# Editing a minibinder against an XRE family transcriptional regulator

The target is an XRE family transcriptional regulator from Actinomycetes.

Target sequence: MPNERLRGAMAAADVTKRALAERVEVNVKTVERWLTQGRRPHPGLRLAVARELGRDETYLWPELLADGRAAAASLSEIVQIWPTRPRVPHEVWHALMRQASSRIDVLVYAGGFLVESLDFVNIVRTKASANVWIRILLGEHESPEVMARAREEGLPSLPQRCRSTLEYLWETMSSPMVDIRTHRTPLYNSIYRFDDSMLVNTHSYGAYAARSPVQHLQRVPGGQLFDYYLDSFEAVWATGRPALL

Starting binder sequence: SPIAEIFKRGFATNFKALSPRQRRMTAGKLKRTIAHAREELAKAGGARARLLQMQLDHQQRRLAELEAL

Predicted structure:
């Protein structure tokens, strides 16, 4: 694997491969292997290179923070990150929804964009007919938790948005494959799970979810990130109450 | 009413088309929803109470229909 952090640090410091090799007393070919093959220098050389470039060695070789096989597997679960939710293309949403064959899990406050922009009602109908299990957790529109989040976000319509999403989705509960609950939980993430794939939208204090990052996780054997967020979904699900209009 | 119509569509399941496992799941879902509706009705007044009562009555009829199969 190329080491793009090392390459960028050398460019920022205006240090060539030859100059770096000379300063840390290695062959230029060794520096080339660090850059192109991701060869990691032994500890003394890592420290010397970090000093020459004015960077921490954990920046140049982030795997030094990793903890064995589980850390490598967990890093592999990160497929992509978008800086904001609207940056996630509709094609990504629809590909994940279309490919789901076993489970769809959604944890949001309102998630109005799903029903208003992504045709989610029809997707739920289609997937339920194909025997996909669908669990949806919406914020309870009369709860203090939704009202507190509305104030925090500066979005006083959040309770009405929660109710509106429930009204859109209500008829999908005619299928035994669909279970909709409401929660009274402060959320730090919205979660959209499609089999072994997941989109996670981080909630920051004082920021709209639409302005917050989204990461795409793919479950990998031995990885811990997907399972961490799935466990969070299950914890909220266990406290959820059957939805009422 | 528009809300009553929306509500009825959510419980328009053809119970005879369900497998025995699906019938058990649906009965469980109806029982939990009925219990929740009762709790909320005990706290409600006015138009909210009338809507909850309508939901409760309908869900109870649907559960009885399912259990009679």

All structures and binding effects described here are computed, not measured.

## Glutamine 22 to isoleucine, histidine 36 to glutamine

What do these two edits in the binder's second helix do?

Prediction: They greatly destabilize the complex, so the starting design remains the baseline. Originally, binder Gln22 rests on target Pro176, while binder His36 lies against target Arg241, Pro242 and Leu244 and hydrogen-bonds to the Pro242 backbone. Losing the flat histidine ring may matter, but the mutant has no reliable pose to examine.

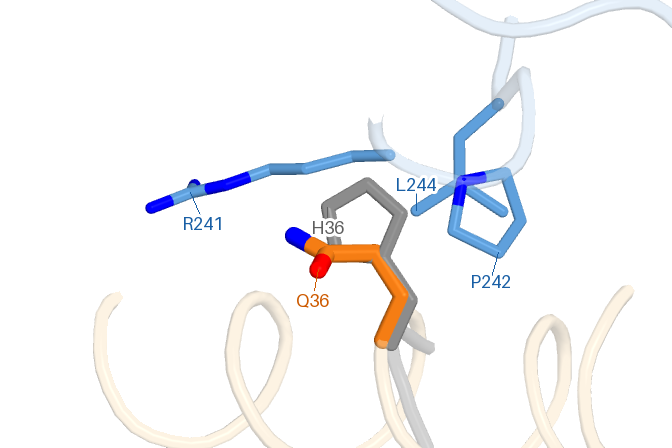
Histidine 36 to glutamine, with the old side chain gray, the new one orange, and target Arg241, Pro242 and Leu244 blue. Dashes in these pictures mark polar contacts in a single prediction; the text goes by what most predictions agree on, which may be fewer bonds.

## Phenylalanine 7 to tyrosine, leucine 52 to lysine, glutamine 55 to histidine

How does a mutant edited in the first and third helices fare?

Prediction: The modelled interface deteriorates sharply, and no dependable pose emerges. In the baseline, binder Phe7, Leu52 and Gln55 meet target Trp170, Leu244 and Leu245, respectively, Leu52 only faintly. A new hydroxyl or charge may suit this greasy surface poorly.

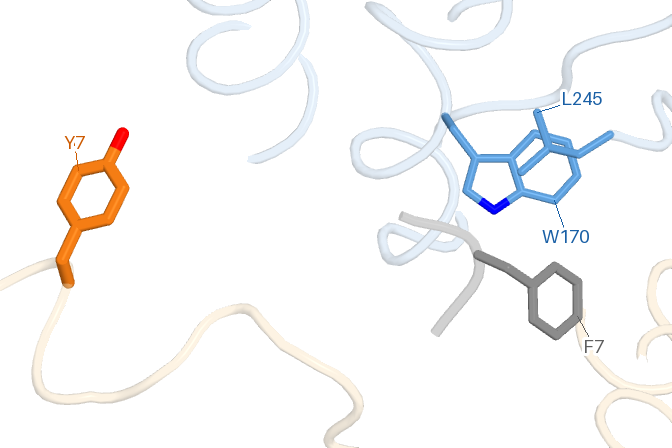
Phenylalanine 7 to tyrosine, overlaid on the baseline pose near target Trp170 and Leu245.

## Histidine 36 to arginine

What follows from this lone edit in the second helix?

Prediction: It boosts binding, and the mutant becomes the baseline. Binder Arg36 keeps the histidine's contacts and adds a salt bridge to target Glu140 and a hydrogen bond to target Thr182. The longer reach appears to outweigh the nearby positive charge of target Arg241.

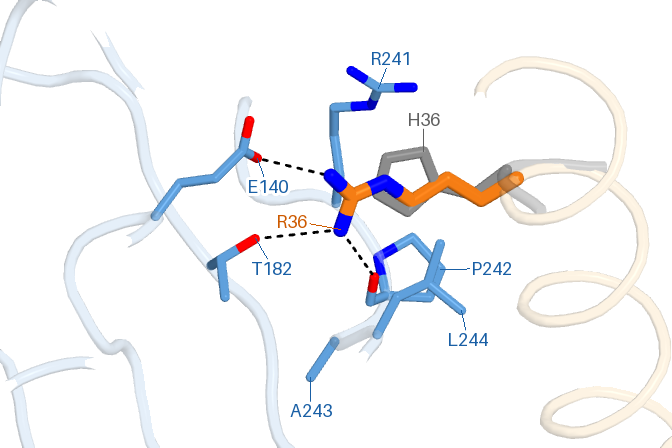
Histidine 36 to arginine, among target Glu140, Thr182 and Arg241 through Leu244.

## Threonine 33 to histidine, arginine 36 to tyrosine

What happens with rings on neighboring turns of the second helix?

Prediction: The pair is neutral and is not kept. Binder Tyr36 retains the packing but gives up the arginine's salt bridge and hydrogen bonds. Where binder Thr33 made only glancing contact, His33 presses on target Met173, Pro242 and Ala243 and hydrogen-bonds to the Ala243 backbone. Gain and loss may cancel.

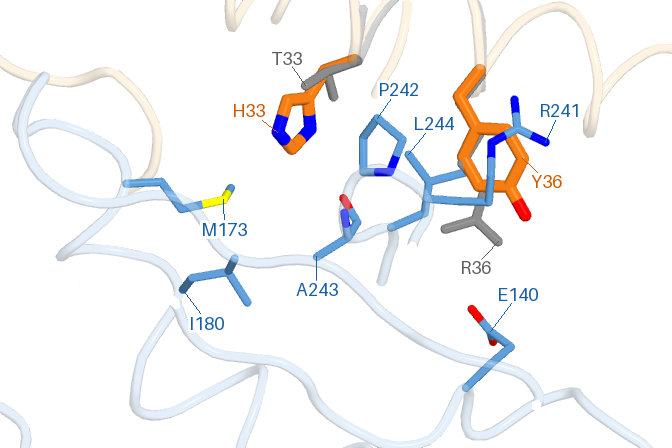
Threonine 33 to histidine and arginine 36 to tyrosine, near target Glu140, Met173 and Arg241 through Leu244.

## Serine 1 to leucine, glutamine 55 to lysine

How does editing the binder's N-terminus and third helix affect the complex?

Prediction: The edits are strongly deleterious, leaving the binder's placement uncertain. Binder Ser1 has no lasting target contact, whereas Gln55 touches target Leu245 and hydrogen-bonds to its backbone. A charge beside that leucine is the likelier problem, though it is not tested alone.

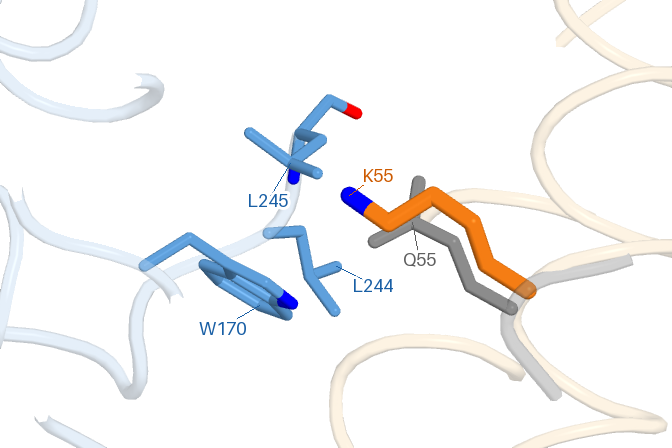
Glutamine 55 to lysine, overlaid on the baseline pose near target Trp170, Leu244 and Leu245.

## Alanine 12 to glycine, alanine 37 to serine

What comes of replacing alanines in the first connecting loop and the second helix?

Prediction: Binding is greatly diminished, with no convincing pose. In the baseline, binder Ala12 forms a backbone hydrogen bond with target Ser174, and binder Ala37 sits against target Leu244. Glycine may loosen the loop, while serine may weaken the helix or its nonpolar contact.

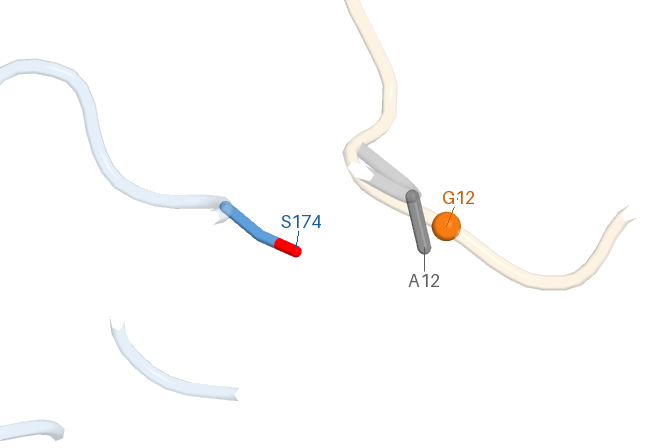
Alanine 12 to glycine, overlaid on the baseline pose beside target Ser174.

## Threonine 26 to phenylalanine, glutamine 55 to isoleucine

What do hydrophobic replacements in the second and third helices bring?

Prediction: The modelled interface improves, and both edits enter the baseline. Binder Thr26 only grazed target Pro176, but Phe26 covers target Ser174, Ser175 and Pro176. Binder Ile55 loses the glutamine's hold on target Leu245 and merely brushes Leu244, while binder Phe7 settles against target Trp170. The ring's broad packing plausibly helps, but neither edit is isolated.

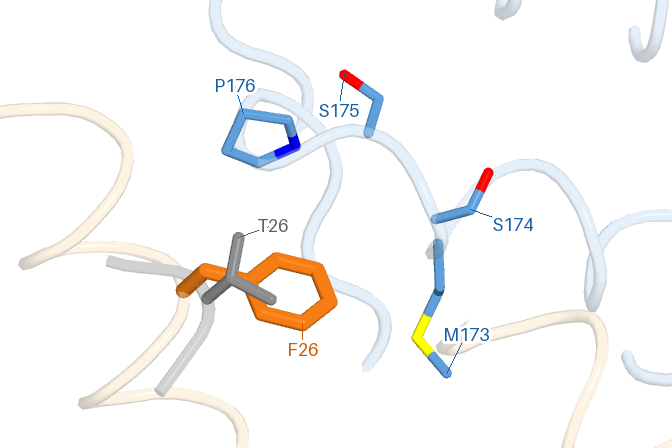
Threonine 26 to phenylalanine, beside target Met173 through Pro176.

## Isoleucine 6 to valine, phenylalanine 7 to histidine, phenylalanine 26 to asparagine

How does the complex respond to these edits in the first two helices?

Prediction: They destabilize it severely, and no trustworthy pose remains. In the baseline, binder Ile6 packs against target Leu245, Phe7 against target Trp170 and Leu244, and Phe26 against the target's Pro176 loop. Smaller or more polar side chains probably weaken these patches together.

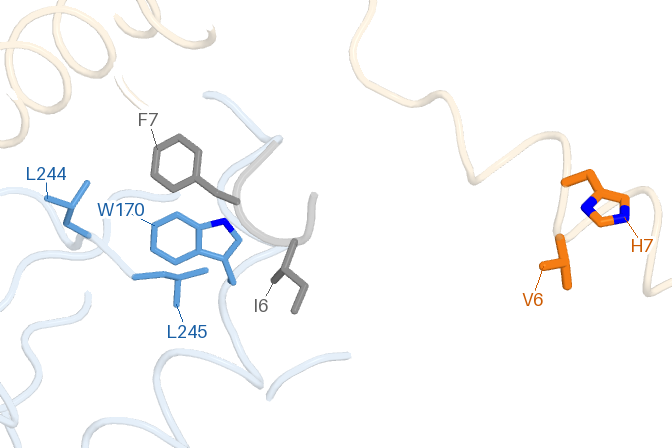
Isoleucine 6 to valine and phenylalanine 7 to histidine, overlaid on the baseline pose near target Trp170, Leu244 and Leu245.

## Isoleucine 6 to methionine, arginine 36 to histidine, glutamine 59 to leucine

What is the effect of one edit in each helix?

Prediction: Together they stabilize the complex, and all three carry forward. Binder Met6 keeps the isoleucine's contacts and also reaches target Glu167. Restoring binder His36 sacrifices the salt bridge to target Glu140 but removes a like-charge pairing with target Arg241. Binder residue 59 has no stable target contact before or after. Since arginine alone outperformed histidine earlier, the reversal cannot simply be credited.

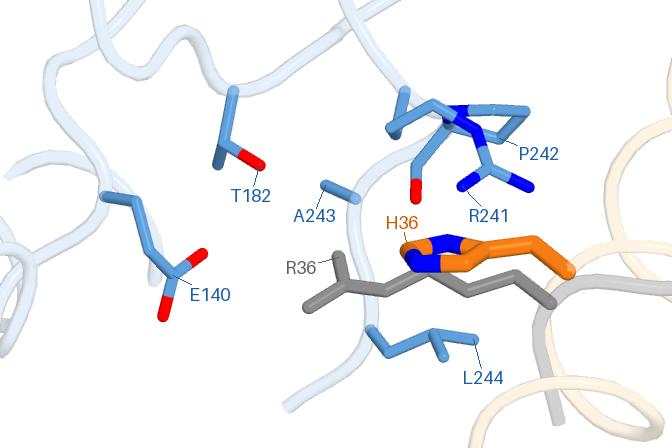
Arginine 36 to histidine, among target Glu140, Thr182 and Arg241 through Leu244.

## Histidine 36 to leucine, arginine 48 to valine

How do aliphatic side chains fare at these second- and third-helix positions?

Prediction: They diminish binding drastically, and the pose is unresolved. Binder His36 and Arg48 hydrogen-bond to the backbones of target Pro242 and Leu245, respectively, which neither new side chain can do. Tyrosine lost the Pro242 bond in a neutral mutant, so shape at 36 or the loss of Arg48 may matter more.

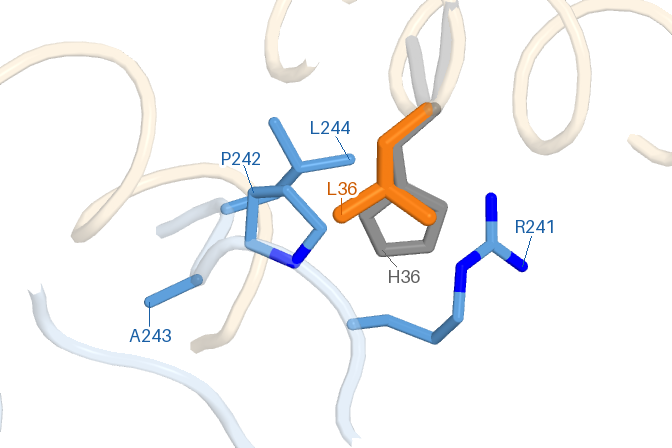
Histidine 36 to leucine, overlaid on the baseline pose near target Arg241 through Leu244.

## Phenylalanine 26 to glutamine, histidine 36 to tyrosine, alanine 37 to valine

What do three edits along the second helix add up to?

Prediction: The modelled interface is about as good as before, and the baseline stands. Binder Gln26 keeps only target Pro176 of the ring's partners, and binder Tyr36 packs without the histidine's hydrogen bond. Binder Val37 meets target Leu244 more fully than alanine, perhaps compensating.

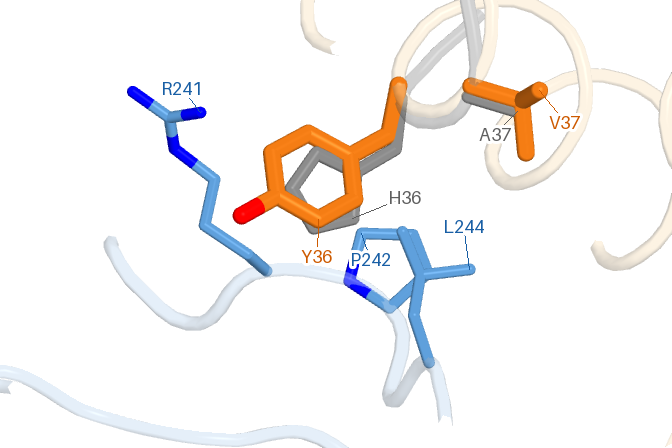
Histidine 36 to tyrosine and alanine 37 to valine, beside target Arg241, Pro242 and Leu244.

## Arginine 32 to lysine

What does exchanging one positive residue for another in the second helix do?

Prediction: This edit is neutral and is not adopted. Binder Lys32 loses the arginine's salt bridge to target Asp179 and stays close to positive target Arg181. That bridge therefore seems to contribute little.

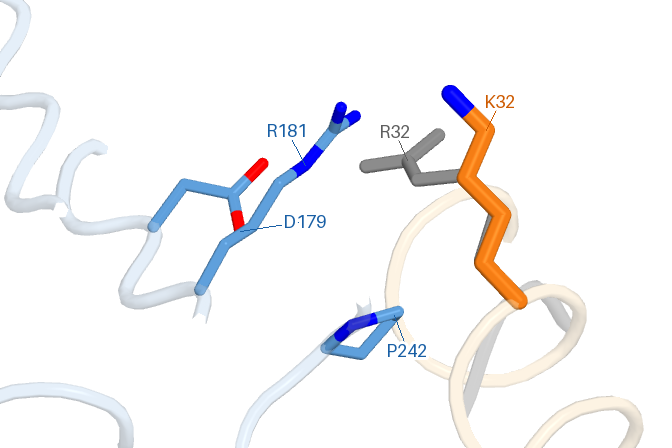
Arginine 32 to lysine, near target Asp179, Arg181 and Pro242.

## Phenylalanine 26 to leucine, arginine 48 to leucine, leucine 51 to valine

How does this mutant of the second and third helices compare?

Prediction: It destabilizes the complex and is set aside. Binder Leu26 scarcely reaches target Pro176, Leu48 loses the hydrogen bond to target Leu245, and Val51 loses a faint contact with that same residue. Because a neutral mutant also lacked the ring at 26, losing Arg48 is a reasonable suspect.

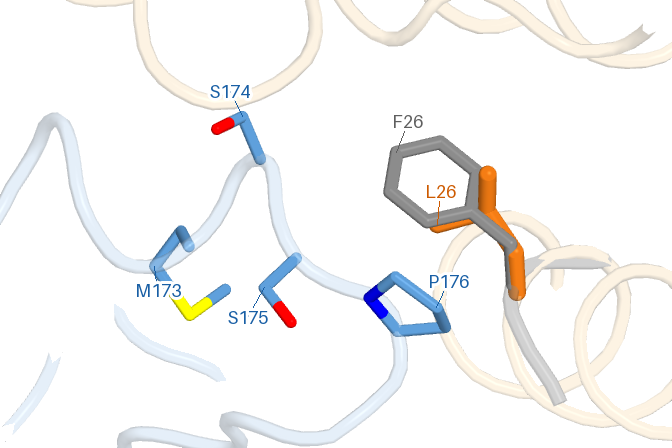
Phenylalanine 26 to leucine, beside target Met173 through Pro176.

## Leucine 18 to phenylalanine, alanine 37 to aspartate, glutamate 40 to methionine

What results from these edits in the first connecting loop and second helix?

Prediction: The combination is highly deleterious and yields no credible pose. In the baseline, binder Leu18 leans on target Pro176, while binder Glu40 and, lightly, Ala37 touch target Leu244. A ring could crowd the proline, or aspartate could place an unpaired charge against the leucine.

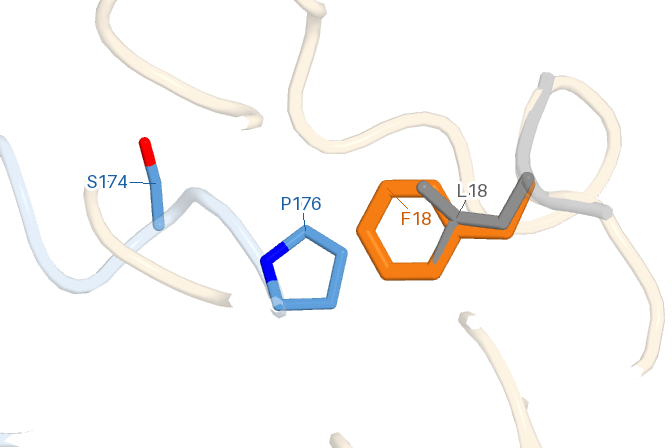
Leucine 18 to phenylalanine, overlaid on the baseline pose near target Ser174 and Pro176.

## Histidine 36 to phenylalanine, leucine 51 to isoleucine

What is the result of this pair in the second and third helices?

Prediction: Binding is essentially unchanged, as is the baseline. Binder Phe36 still lies on target Arg241, Pro242 and Leu244 without the histidine's hydrogen bond, suggesting that flat packing suffices. Binder Ile51 loses a marginal contact with target Leu245 at no apparent cost.

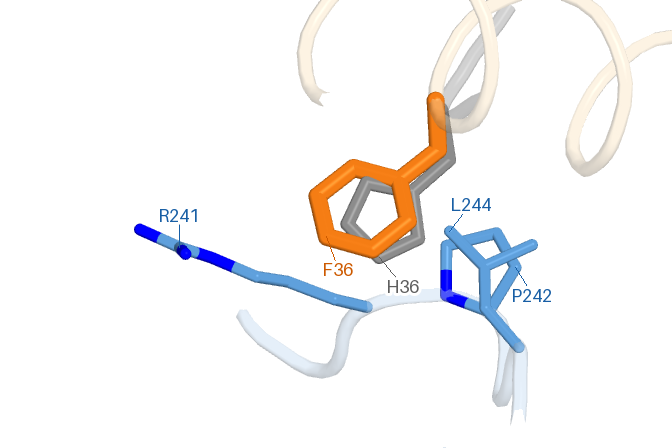
Histidine 36 to phenylalanine, beside target Arg241, Pro242 and Leu244.

## Arginine 9 to tyrosine, glutamate 40 to methionine

What follows when the first two helices each lose a charge?

Prediction: The modelled interface deteriorates badly. Binder Tyr9 still touches target Glu171 but cannot form the arginine's salt bridge, and binder Phe7 loses its contacts with target Trp170. Binder Met40 packs on target Leu244 as glutamate did. The bridge may position the first helix, although Met40 appears only in strongly deleterious mutants and could share the blame.

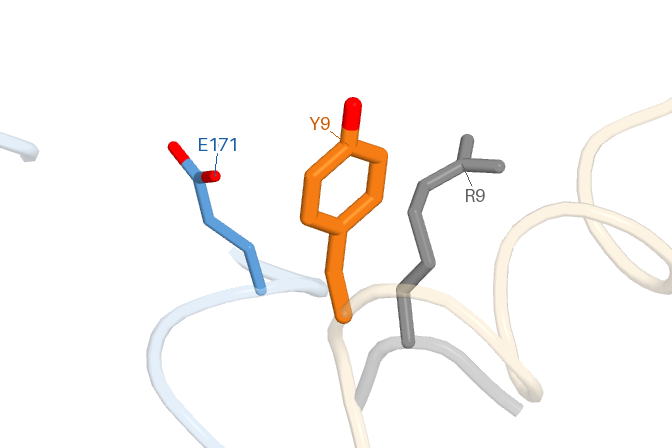
Arginine 9 to tyrosine, beside target Glu171.

## Phenylalanine 26 to tyrosine, alanine 37 to threonine, leucine 51 to tyrosine

What do three new hydroxyl groups in the second and third helices do?

Prediction: The edits are neutral overall and are not retained. Binder Tyr26 matches the phenylalanine's packing, and Thr37, like alanine, only skims target Leu244. Binder Tyr51 gains packing on target Leu245 and a hydrogen bond to its backbone, while binder Met25 leaves target Pro176. The contacts do not settle why no gain results.

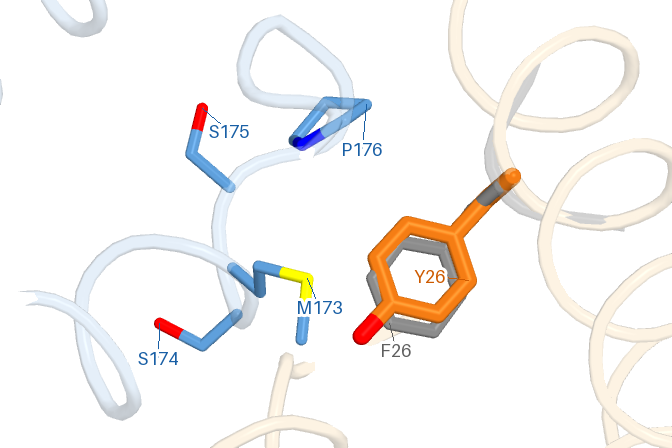
Phenylalanine 26 to tyrosine, beside target Met173 through Pro176.

## The final design

The best design carries isoleucine 6 to methionine, threonine 26 to phenylalanine, glutamine 55 to isoleucine and glutamine 59 to leucine, with histidine back at 36. It is predicted to bind far better than the starting design, through a confidently modelled interface.

Final binder sequence: SPIAEMFKRGFATNFKALSPRQRRMFAGKLKRTIAHAREELAKAGGARARLLQMILDHLQRRLAELEAL

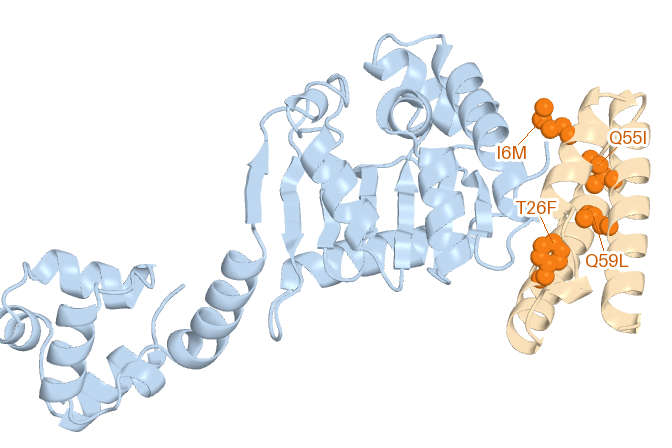
The final complex, with the target pale blue, the binder pale orange, and side chains that differ from the start as orange spheres.

## What this target wants from a binder

Around target Trp170, Leu244 and Leu245, the predictions favor large hydrophobic side chains such as binder Met6 and Phe7, with Arg9 pairing with target Glu171. At the target's Pro176 loop, they favor binder Leu18 and an aromatic ring at 26, though glutamine there is tolerated in combination. Binder Gly10, Thr13 and Lys29 hydrogen-bond to the target backbone in this region, but their importance is untested.

Against target Arg241, Pro242 and Leu244, binder position 36 suits a flat group: histidine, arginine, phenylalanine or tyrosine. The predictions also favor keeping binder Arg48 for its hydrogen bond to the target's terminal Leu245, whereas the salt bridge from binder Arg32 appears dispensable.

They disfavor mutants with polar rings at binder position 7, glutamine or leucine at 36, serine or aspartate at 37, methionine at 40, or histidine or lysine at 55. Each of these appears only alongside other edits, so its individual cost remains an inference.